# A minibinder against Protein yippee-like

## The starting design and how it sits

We begin with a 63-residue minibinder set against Protein yippee-like, from the 50 kb inversion clade.

Target sequence: MDPPATYRCRNCQTPIAYRDELLSKSYMVVVDPFGIQAKTGQAFLFSDARNIVFGQKQETNLITGVYTIASIFCSNCGEELGWKYLQASEARQKFKEGKFILELSKISKHF

Starting binder: QIKYHFEANDEEVIKMARFILKRNGVSDEAMEEFLREIRKNKGLSPMERMDNFLEIFREYKAQ

Co-folded model of the target and the binder:
């Protein structure tokens, strides 16, 4: 019996999302964009995730509108993995509600 | 650390670049020159375009 295809926390290998929960690979993260150490990374959008804990809800003004989000952390090791979109103000962005962003640098493929 | 997630498409890359420039106090004139420069790179993916913008902007700040 084959093991399930998963994306796992890169730090501790805890399974976070299944392969078939991947909705899009076409996201980016920019880290510390206002300093000289600004970096980019790829991020993936997923329909579900597990073995995570949520940070505080926060309202944030992003380039596509106002969102309510919560950071997500690996429940086993505490590594910050990305965020969950809780609410999106713009109709064009409502498809993101309830979905999870995982930063590619924070996960590994196990398939 | 401050993180921004966005979709890797041409519109959001340009919006993100504009946001970064504005937060760094870049004038409207200089901003449009930056945006013109990053638009020149036809054939780049949105991710490559964003990486290129950040490299150019780092050089600008170092002057």
């Amino acid at each position: 019996m084959d093991p399930p295809a998963t994306y796992r926390c890169r730090n501790c290998q805890t399974p976070i999302a299944y392969r078939d929960e991947l909705l899009s690979k076409s996201y980016m993260v920019v880290v510390d964009p206002f300093g000289i150490q600004a970096k980019t990374g790829q991020a993936f959008l997923f329909s579900d995730a597990r073995n995570i804990v949520f940070g505080q809800k926060q309202e944030t003004n992003l380039i596509t509108g106002v969102y309510t989000i919560a950071s997500i952390f690996c429940s086993n090791c505490g590594e910050e993995l990305g965020w969950k979109y809780l609410q999106a103000s713009e109709a064009r962005q409502k498809f993101k509600e309830g979905k999870f962003i995982l930063e590619l640098s924070k996960i590994s493929k196990h398939f | 650390q401050i993180k921004y997630h966005f979709e890797a498409n041409d519109e959001e890359v340009i919006k993100m670049a504009r946001f970064i420039l504005k937060r760094n106090g870049v004038s409207d004139e200089a901003m449009e020159e930056f945006l013109r420069e990053i638009r020149k790179n036809k054939g780049l993916s949105p991710m490559e375009r964003m990486d290129n913008f950040l490299e150019i902007f780092r050089e600008y700040k170092a002057q």

Every structure here is a model, and every effect on binding comes from calculation rather than experiment.

The binder lays its first strand alongside the target strand that runs from Y27 to V31, and their backbones hydrogen-bond. On one face of this shared sheet, binder K3, H5 and E7 meet target residues that include W83, K96 and E103. On the other, binder Y4 and F6 reach toward the target's V30, L62 and I63. The binder's first helix covers target P33, F34 and I63, while its third runs past target M28, A38 and T40.

Each candidate makes one swap in the best design so far and is compared with it.

## The third helix and the N-terminus

The first candidate is L54A, and predicted affinity falls sharply. Leucine, in the binder's third helix, rests against the target's A38. With alanine, the complex cannot be modelled reliably. The shorter side chain plausibly leaves a hydrophobic gap.

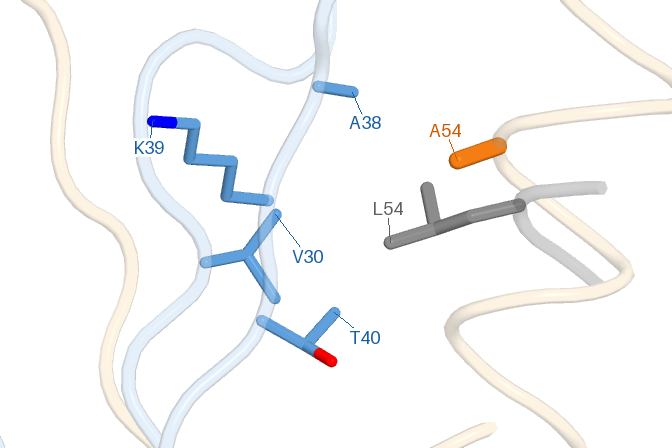
L54A beside target V30, A38, K39 and T40, with the old side chain in gray, the new one in orange and target residues in blue. These views use one predicted model apiece and draw its polar contacts as dashes; the text goes by what most predictions agree on, which may be fewer bonds.

One turn earlier, M50E ranks far worse. Methionine lies against the target's M28 and V30, and the glutamate version finds no dependable placement. A likely reason is the cost of taking a charge out of water and pressing it against nonpolar groups.

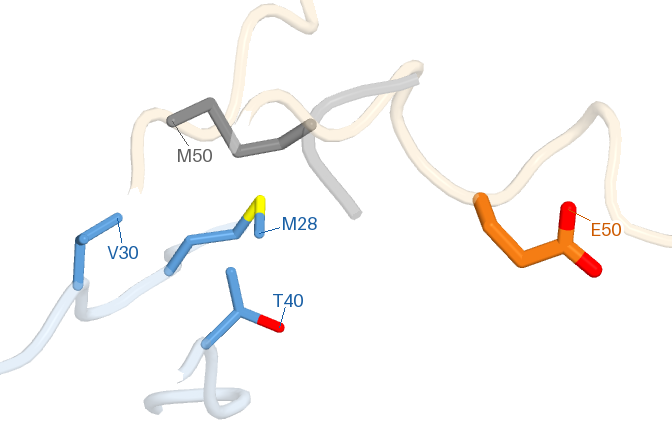
M50E, overlaid on the earlier design's pose, near target M28, V30 and T40.

At the binder's N-terminus, Q1S leaves predicted affinity about the same. Glutamine leans on the target's V31 and D32, whereas serine only grazes them, so that contact seems to matter little. We keep the starting design.

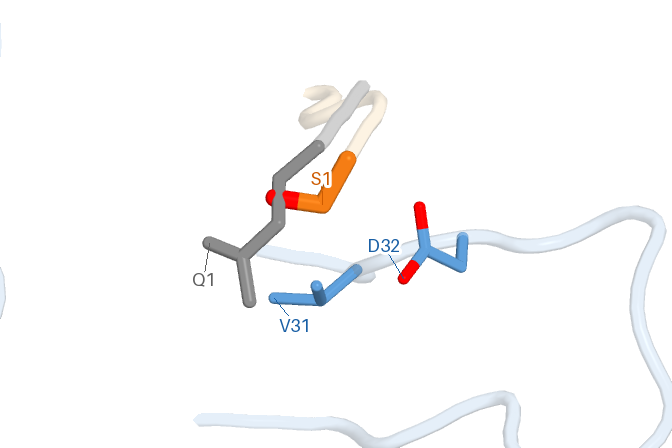
Q1S next to target V31 and D32.

Back in the third helix, M47Y gives a large rise in predicted affinity. Methionine touches the target's M28 and Q42. Tyrosine keeps those partners and adds hydrogen bonds to the backbone of target K25 and Y27. Elsewhere, binder H5 gains a hydrogen bond to target E103. The rigid ring probably covers the surface while holding its hydroxyl where the backbone can meet it. This becomes the best design so far.

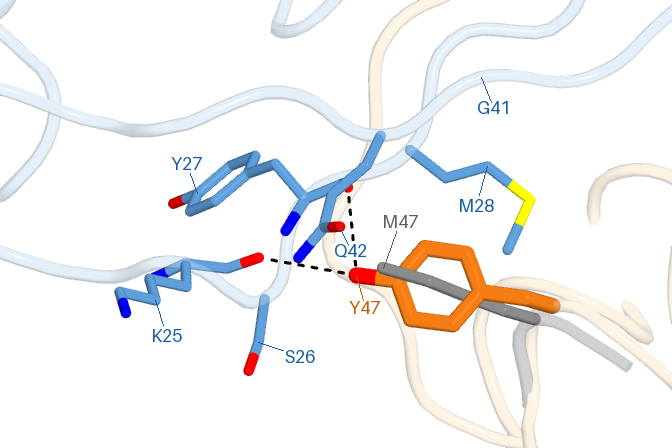
M47Y among target K25, Y27, M28 and Q42.

## Along the paired strand

With Y4F, the ranking is essentially unchanged. Phenylalanine keeps the backbone pairing with target V30 and, like tyrosine, touches target P33, F34 and L62. Binder E7 loses its salt bridge to target K96 at no evident cost. The hydroxyl looks dispensable here, but the swap is not kept.

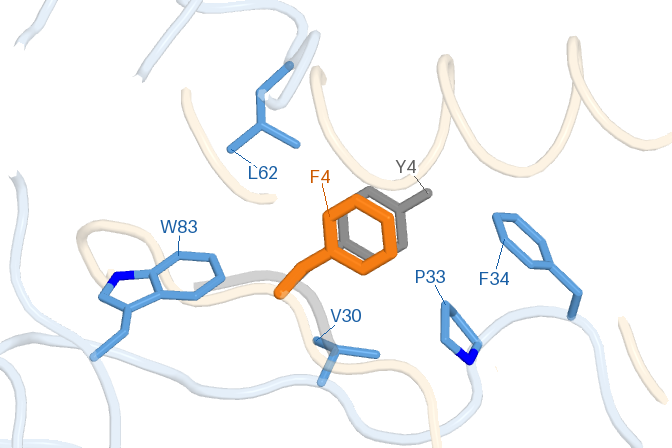
Y4F with target V30, P33, F34 and L62.

E7M, further along the strand, also ranks about the same. Glutamate lies against target Y27 and forms the salt bridge with target K96. Methionine gives up the charge but touches both, and binder I20 and R58 pick up contacts with target F34 and I36. Nonpolar contact may compensate, or the salt bridge may simply be worth little. E7 stays.

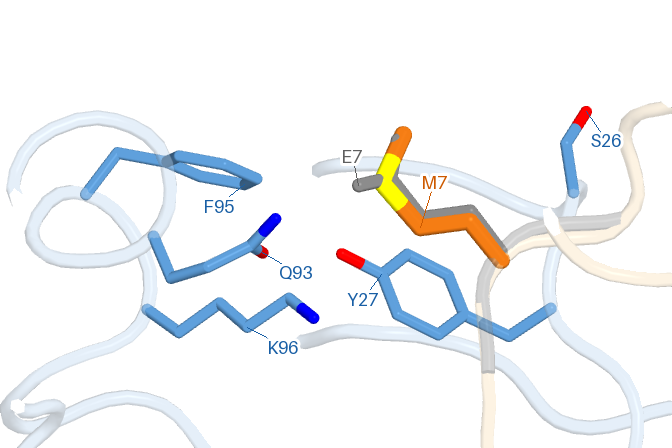
E7M near target Y27 and K96.

Predicted affinity holds steady with Q1D. Aspartate touches target V31 and D32 as glutamine does, although it brings a negative charge close to D32. Binder I20 again reaches target F34. A flexible chain end can presumably accommodate the repulsion, and we leave Q1 in place.

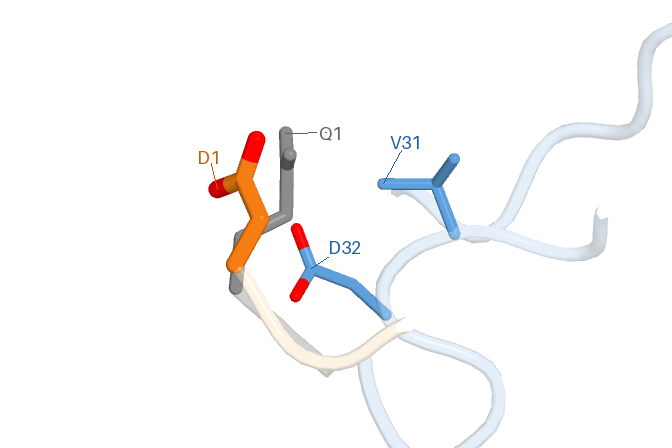
Q1D alongside target V31 and D32.

Y4N ranks worse. Asparagine preserves the pairing with target V30 and the contact with L62, and adds a hydrogen bond to the backbone of target I63. However, it no longer reaches target P33 or F34, and the binder's neighboring residues lose contacts with target D32 and E103. Since phenylalanine is tolerated, the ring is probably what counts.

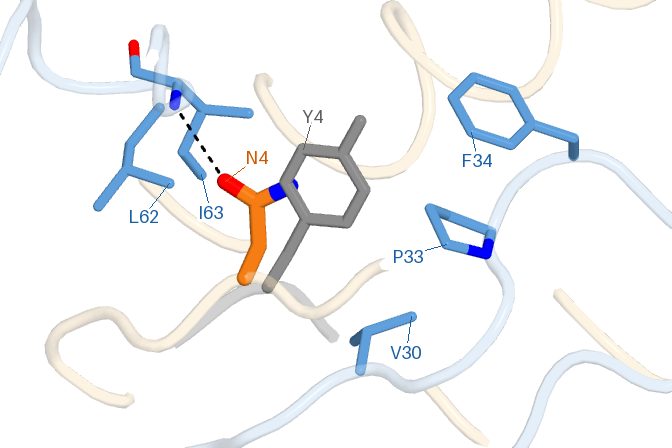
Y4N with target V30, P33, F34, L62 and I63.

## The loop after the strand

Predicted affinity drops steeply with A8G. The binder's alanine pairs through its backbone with target S26 and nestles against S26, Y27 and M28. Glycine yields no trustworthy model of the complex. Removing the methyl group may both leave a hole and loosen the backbone where the strand ends.

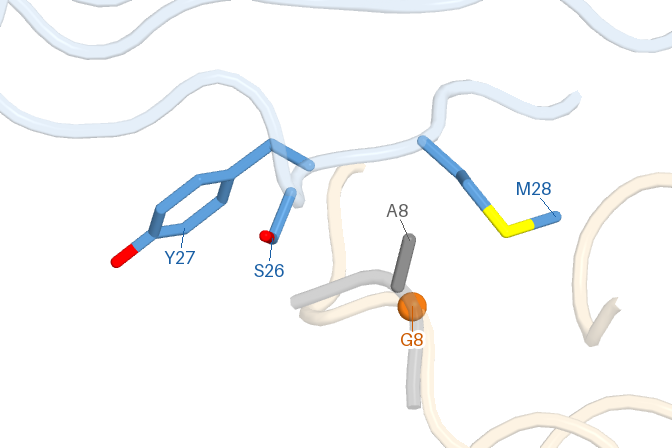
A8G by target S26, Y27 and M28.

A8V ranks much worse as well. Valine retains alanine's backbone bond and the same target neighbors, but the surroundings shift. Binder F6, E7 and M16 lose their interactions with target I63, K96 and P33, respectively, while binder H5 and R58 gain new ones with target W83 and I36. The branched side chain may wedge the strands out of their preferred fit, though the contacts alone hardly explain so large a loss.

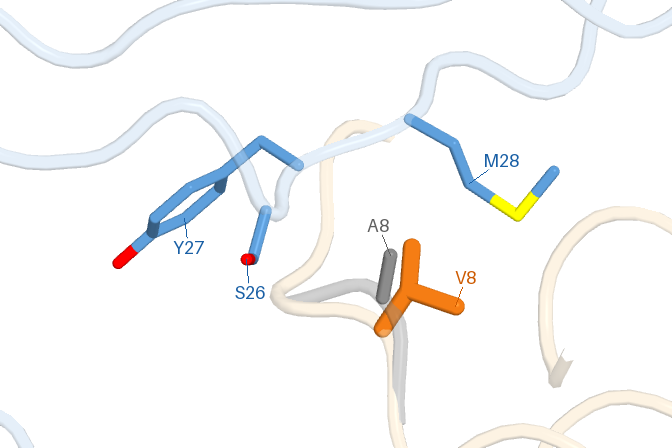
A8V against target S26, Y27 and M28.

## The face of the third helix

Y47I brings a large decrease in predicted affinity. Isoleucine still touches the target's M28 and Q42, but it cannot make tyrosine's hydrogen bonds to the backbone of target K25 and Y27. The bond from binder H5 to target E103 also disappears. Methionine and isoleucine both trail tyrosine, which suggests that hydrophobic contact is only part of the job here.

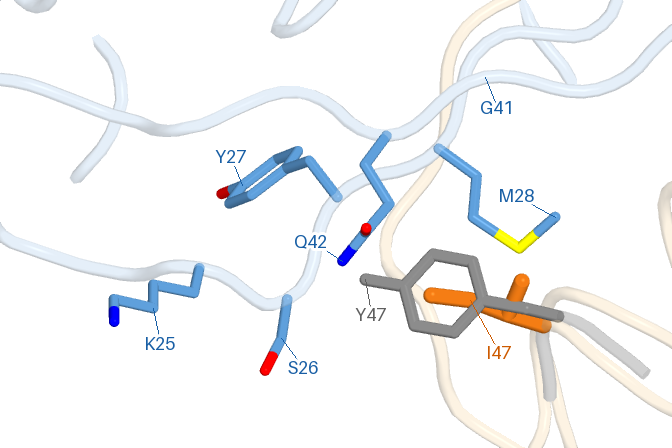
Y47I among target K25, Y27, M28 and Q42.

With L54W, predicted affinity decreases. Leucine touches target A38, while tryptophan also reaches V30 and P33 and hydrogen-bonds to T40. Binder V13 and M16 gain contacts too. But binder Y4 loses target F34, binder M50 loses target V30, and binder D51 loses its hydrogen bond to target T40. The big ring seems to displace its neighbors, so more contacts at one position need not improve the whole. With alanine also disfavored, a medium size appears best.

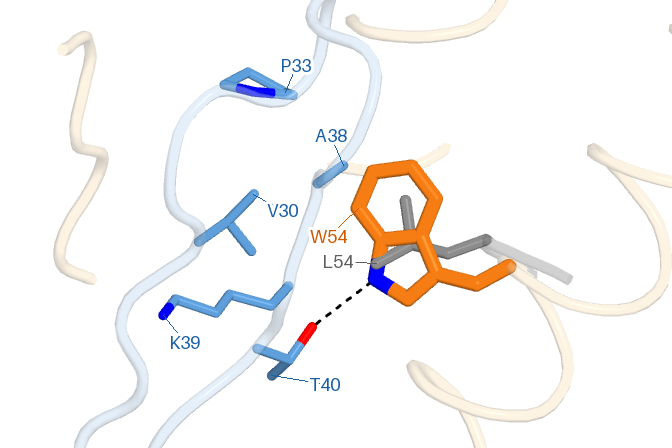
L54W with target V30, P33, A38 and T40.

P46K ranks far worse. This proline in the binder's third helix only brushes target M28, yet with lysine no convincing complex emerges. The contacts do not explain this. Proline may help shape the helix, or a long charged side chain may be unwelcome near M28.

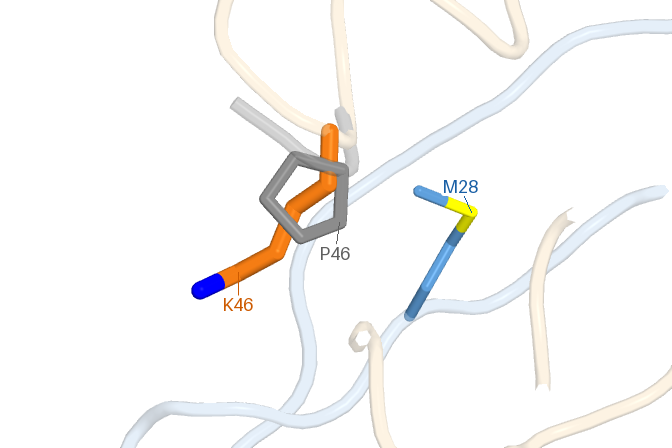
P46K near target M28.

D51E makes no real difference to predicted affinity. Aspartate and glutamate both touch the target's T40 and hydrogen-bond to it, so the extra length is apparently easy to absorb. M47Y remains the only swap carried forward.

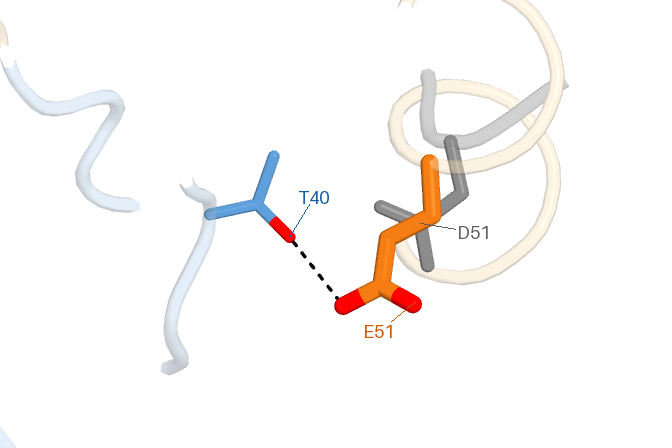
D51E beside target T40.

## The middle and end of the strand

For F6V, predicted affinity falls. Phenylalanine spans the target's M28, V30 and I63. Valine keeps the backbone pairing but touches only M28. Binder A8 and M16 lose contact with target M28 and I63, and new contacts from binder I20 and L54 do not make up for it. Valine suits a strand, but here it is probably too short.

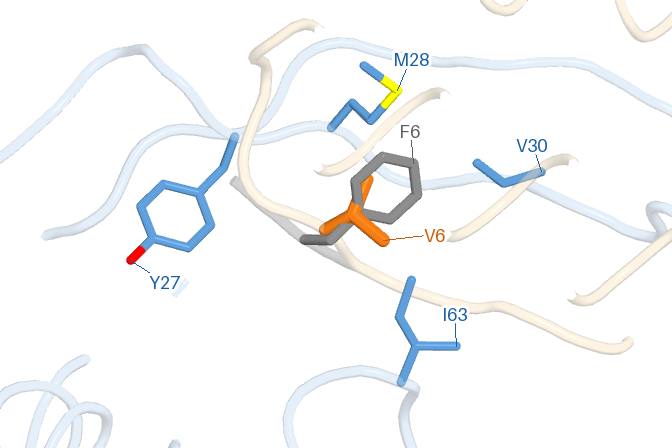
F6V with target M28, V30 and I63.

A8Q sends predicted affinity far down. Where alanine fits against target S26, Y27 and M28, glutamine leaves the binder without a credible docked position. Taken with glycine and valine, this suggests a space suited to a methyl group and little more.

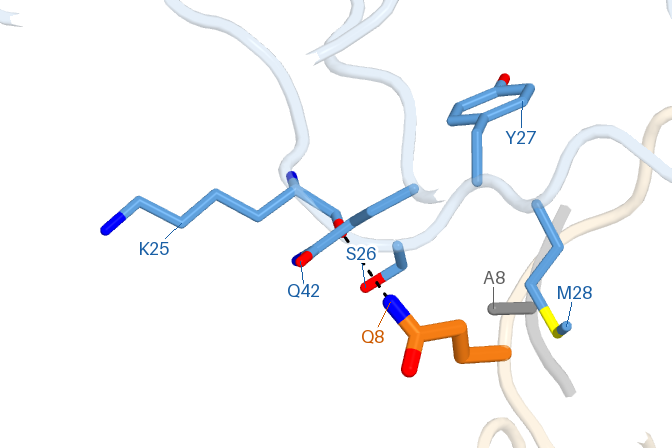
A8Q near target S26, Y27 and M28.

With F6L, predicted affinity increases. Leucine gives up phenylalanine's contact with target V30 but keeps the backbone pairing, M28 and, unlike valine, I63. Binder L54 now touches target K39, while binder H5 loses its hydrogen bond to target E103. The contacts do not clearly account for the gain, but leucine may offer enough reach with less crowding. We carry it forward with M47Y.

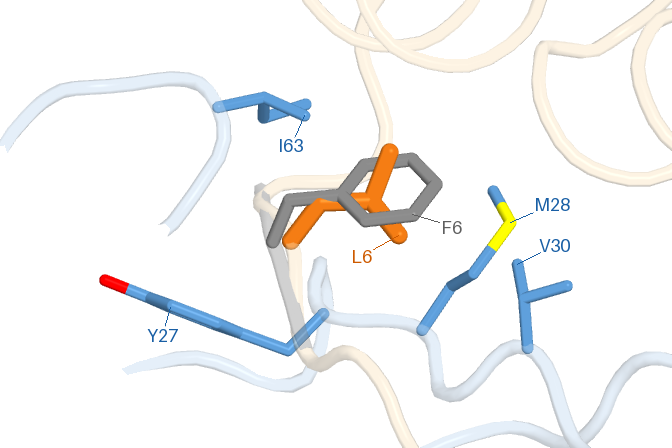
F6L with target M28, V30 and I63.

On the opposite face of the strand, H5Y ranks better. Histidine lies against the target's V29, W83 and I101. Tyrosine keeps these, extends to target G82 and E103, and hydrogen-bonds to E103. Binder D51 settles against target T40, although binder I2 and M16 lose contact with target P33. The larger ring likely fills this hydrophobic patch more fully while offering its hydroxyl to the carboxylate. The swap joins the best design so far.

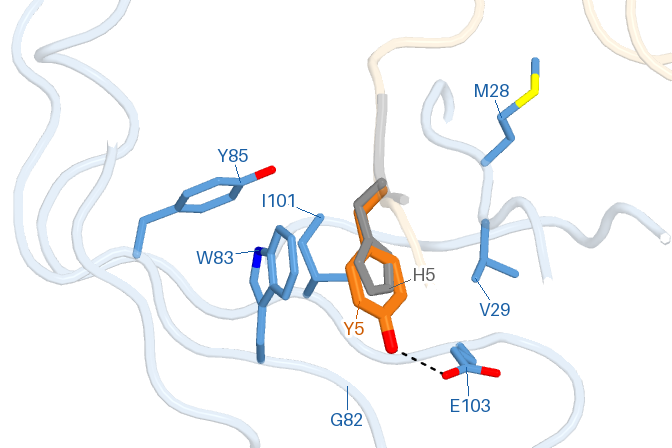
H5Y among target V29, G82, W83, I101 and E103.

L6M leaves the ranking about where it is. Methionine reproduces leucine's backbone pairing and its contacts with target M28 and I63. Binder I2 regains target P33, and binder D51 lies less closely against target T40. Either flexible hydrophobic side chain seems to serve, and leucine stays.

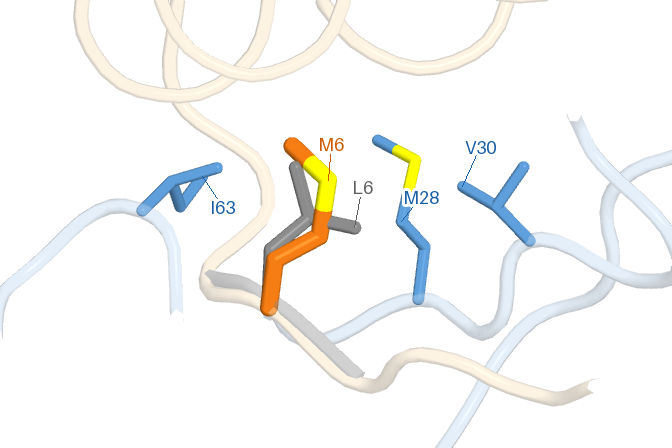
L6M with target M28, V30 and I63.

## The whole interface

The best design overall carries H5Y/F6L/M47Y. It ranks far better than the starting design, and its interface is predicted with confidence.

Final binder: QIKYYLEANDEEVIKMARFILKRNGVSDEAMEEFLREIRKNKGLSPYERMDNFLEIFREYKAQ

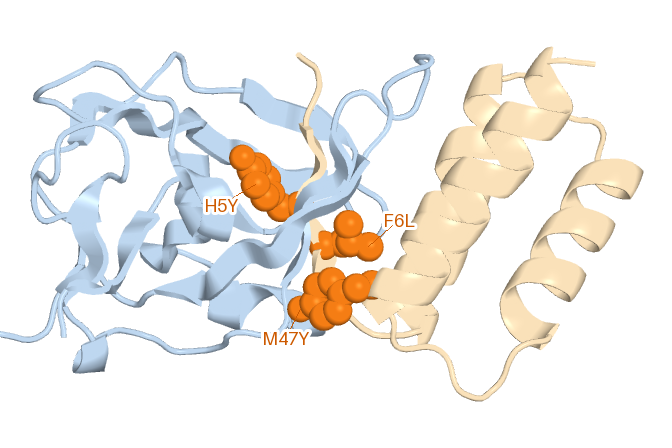
The final complex, with the target in pale blue, the binder in pale orange and the side chains that differ from the start as orange spheres.

What does this target want? The predictions favor a binder strand paired with the target backbone from S26 to D32. Along it, they favor an aromatic ring at binder position 4, against target P33 and L62, and tyrosine at 5, reaching target W83 and E103. Binder position 6 does best with leucine or methionine, long enough to meet target I63, and position 8 with alanine.

In the binder's third helix, they favor tyrosine at 47, bonded to the target backbone at K25 and Y27, supported by proline at 46, methionine at 50 and leucine at 54. Binder positions 1, 7 and 51 tolerate the alternatives tried.

The changes they disfavor are lysine at binder position 46, loss of the tyrosine at 47, a negative charge at 50, a small polar residue at 4, a short side chain at 6, and going either smaller or bulkier at 8 or 54.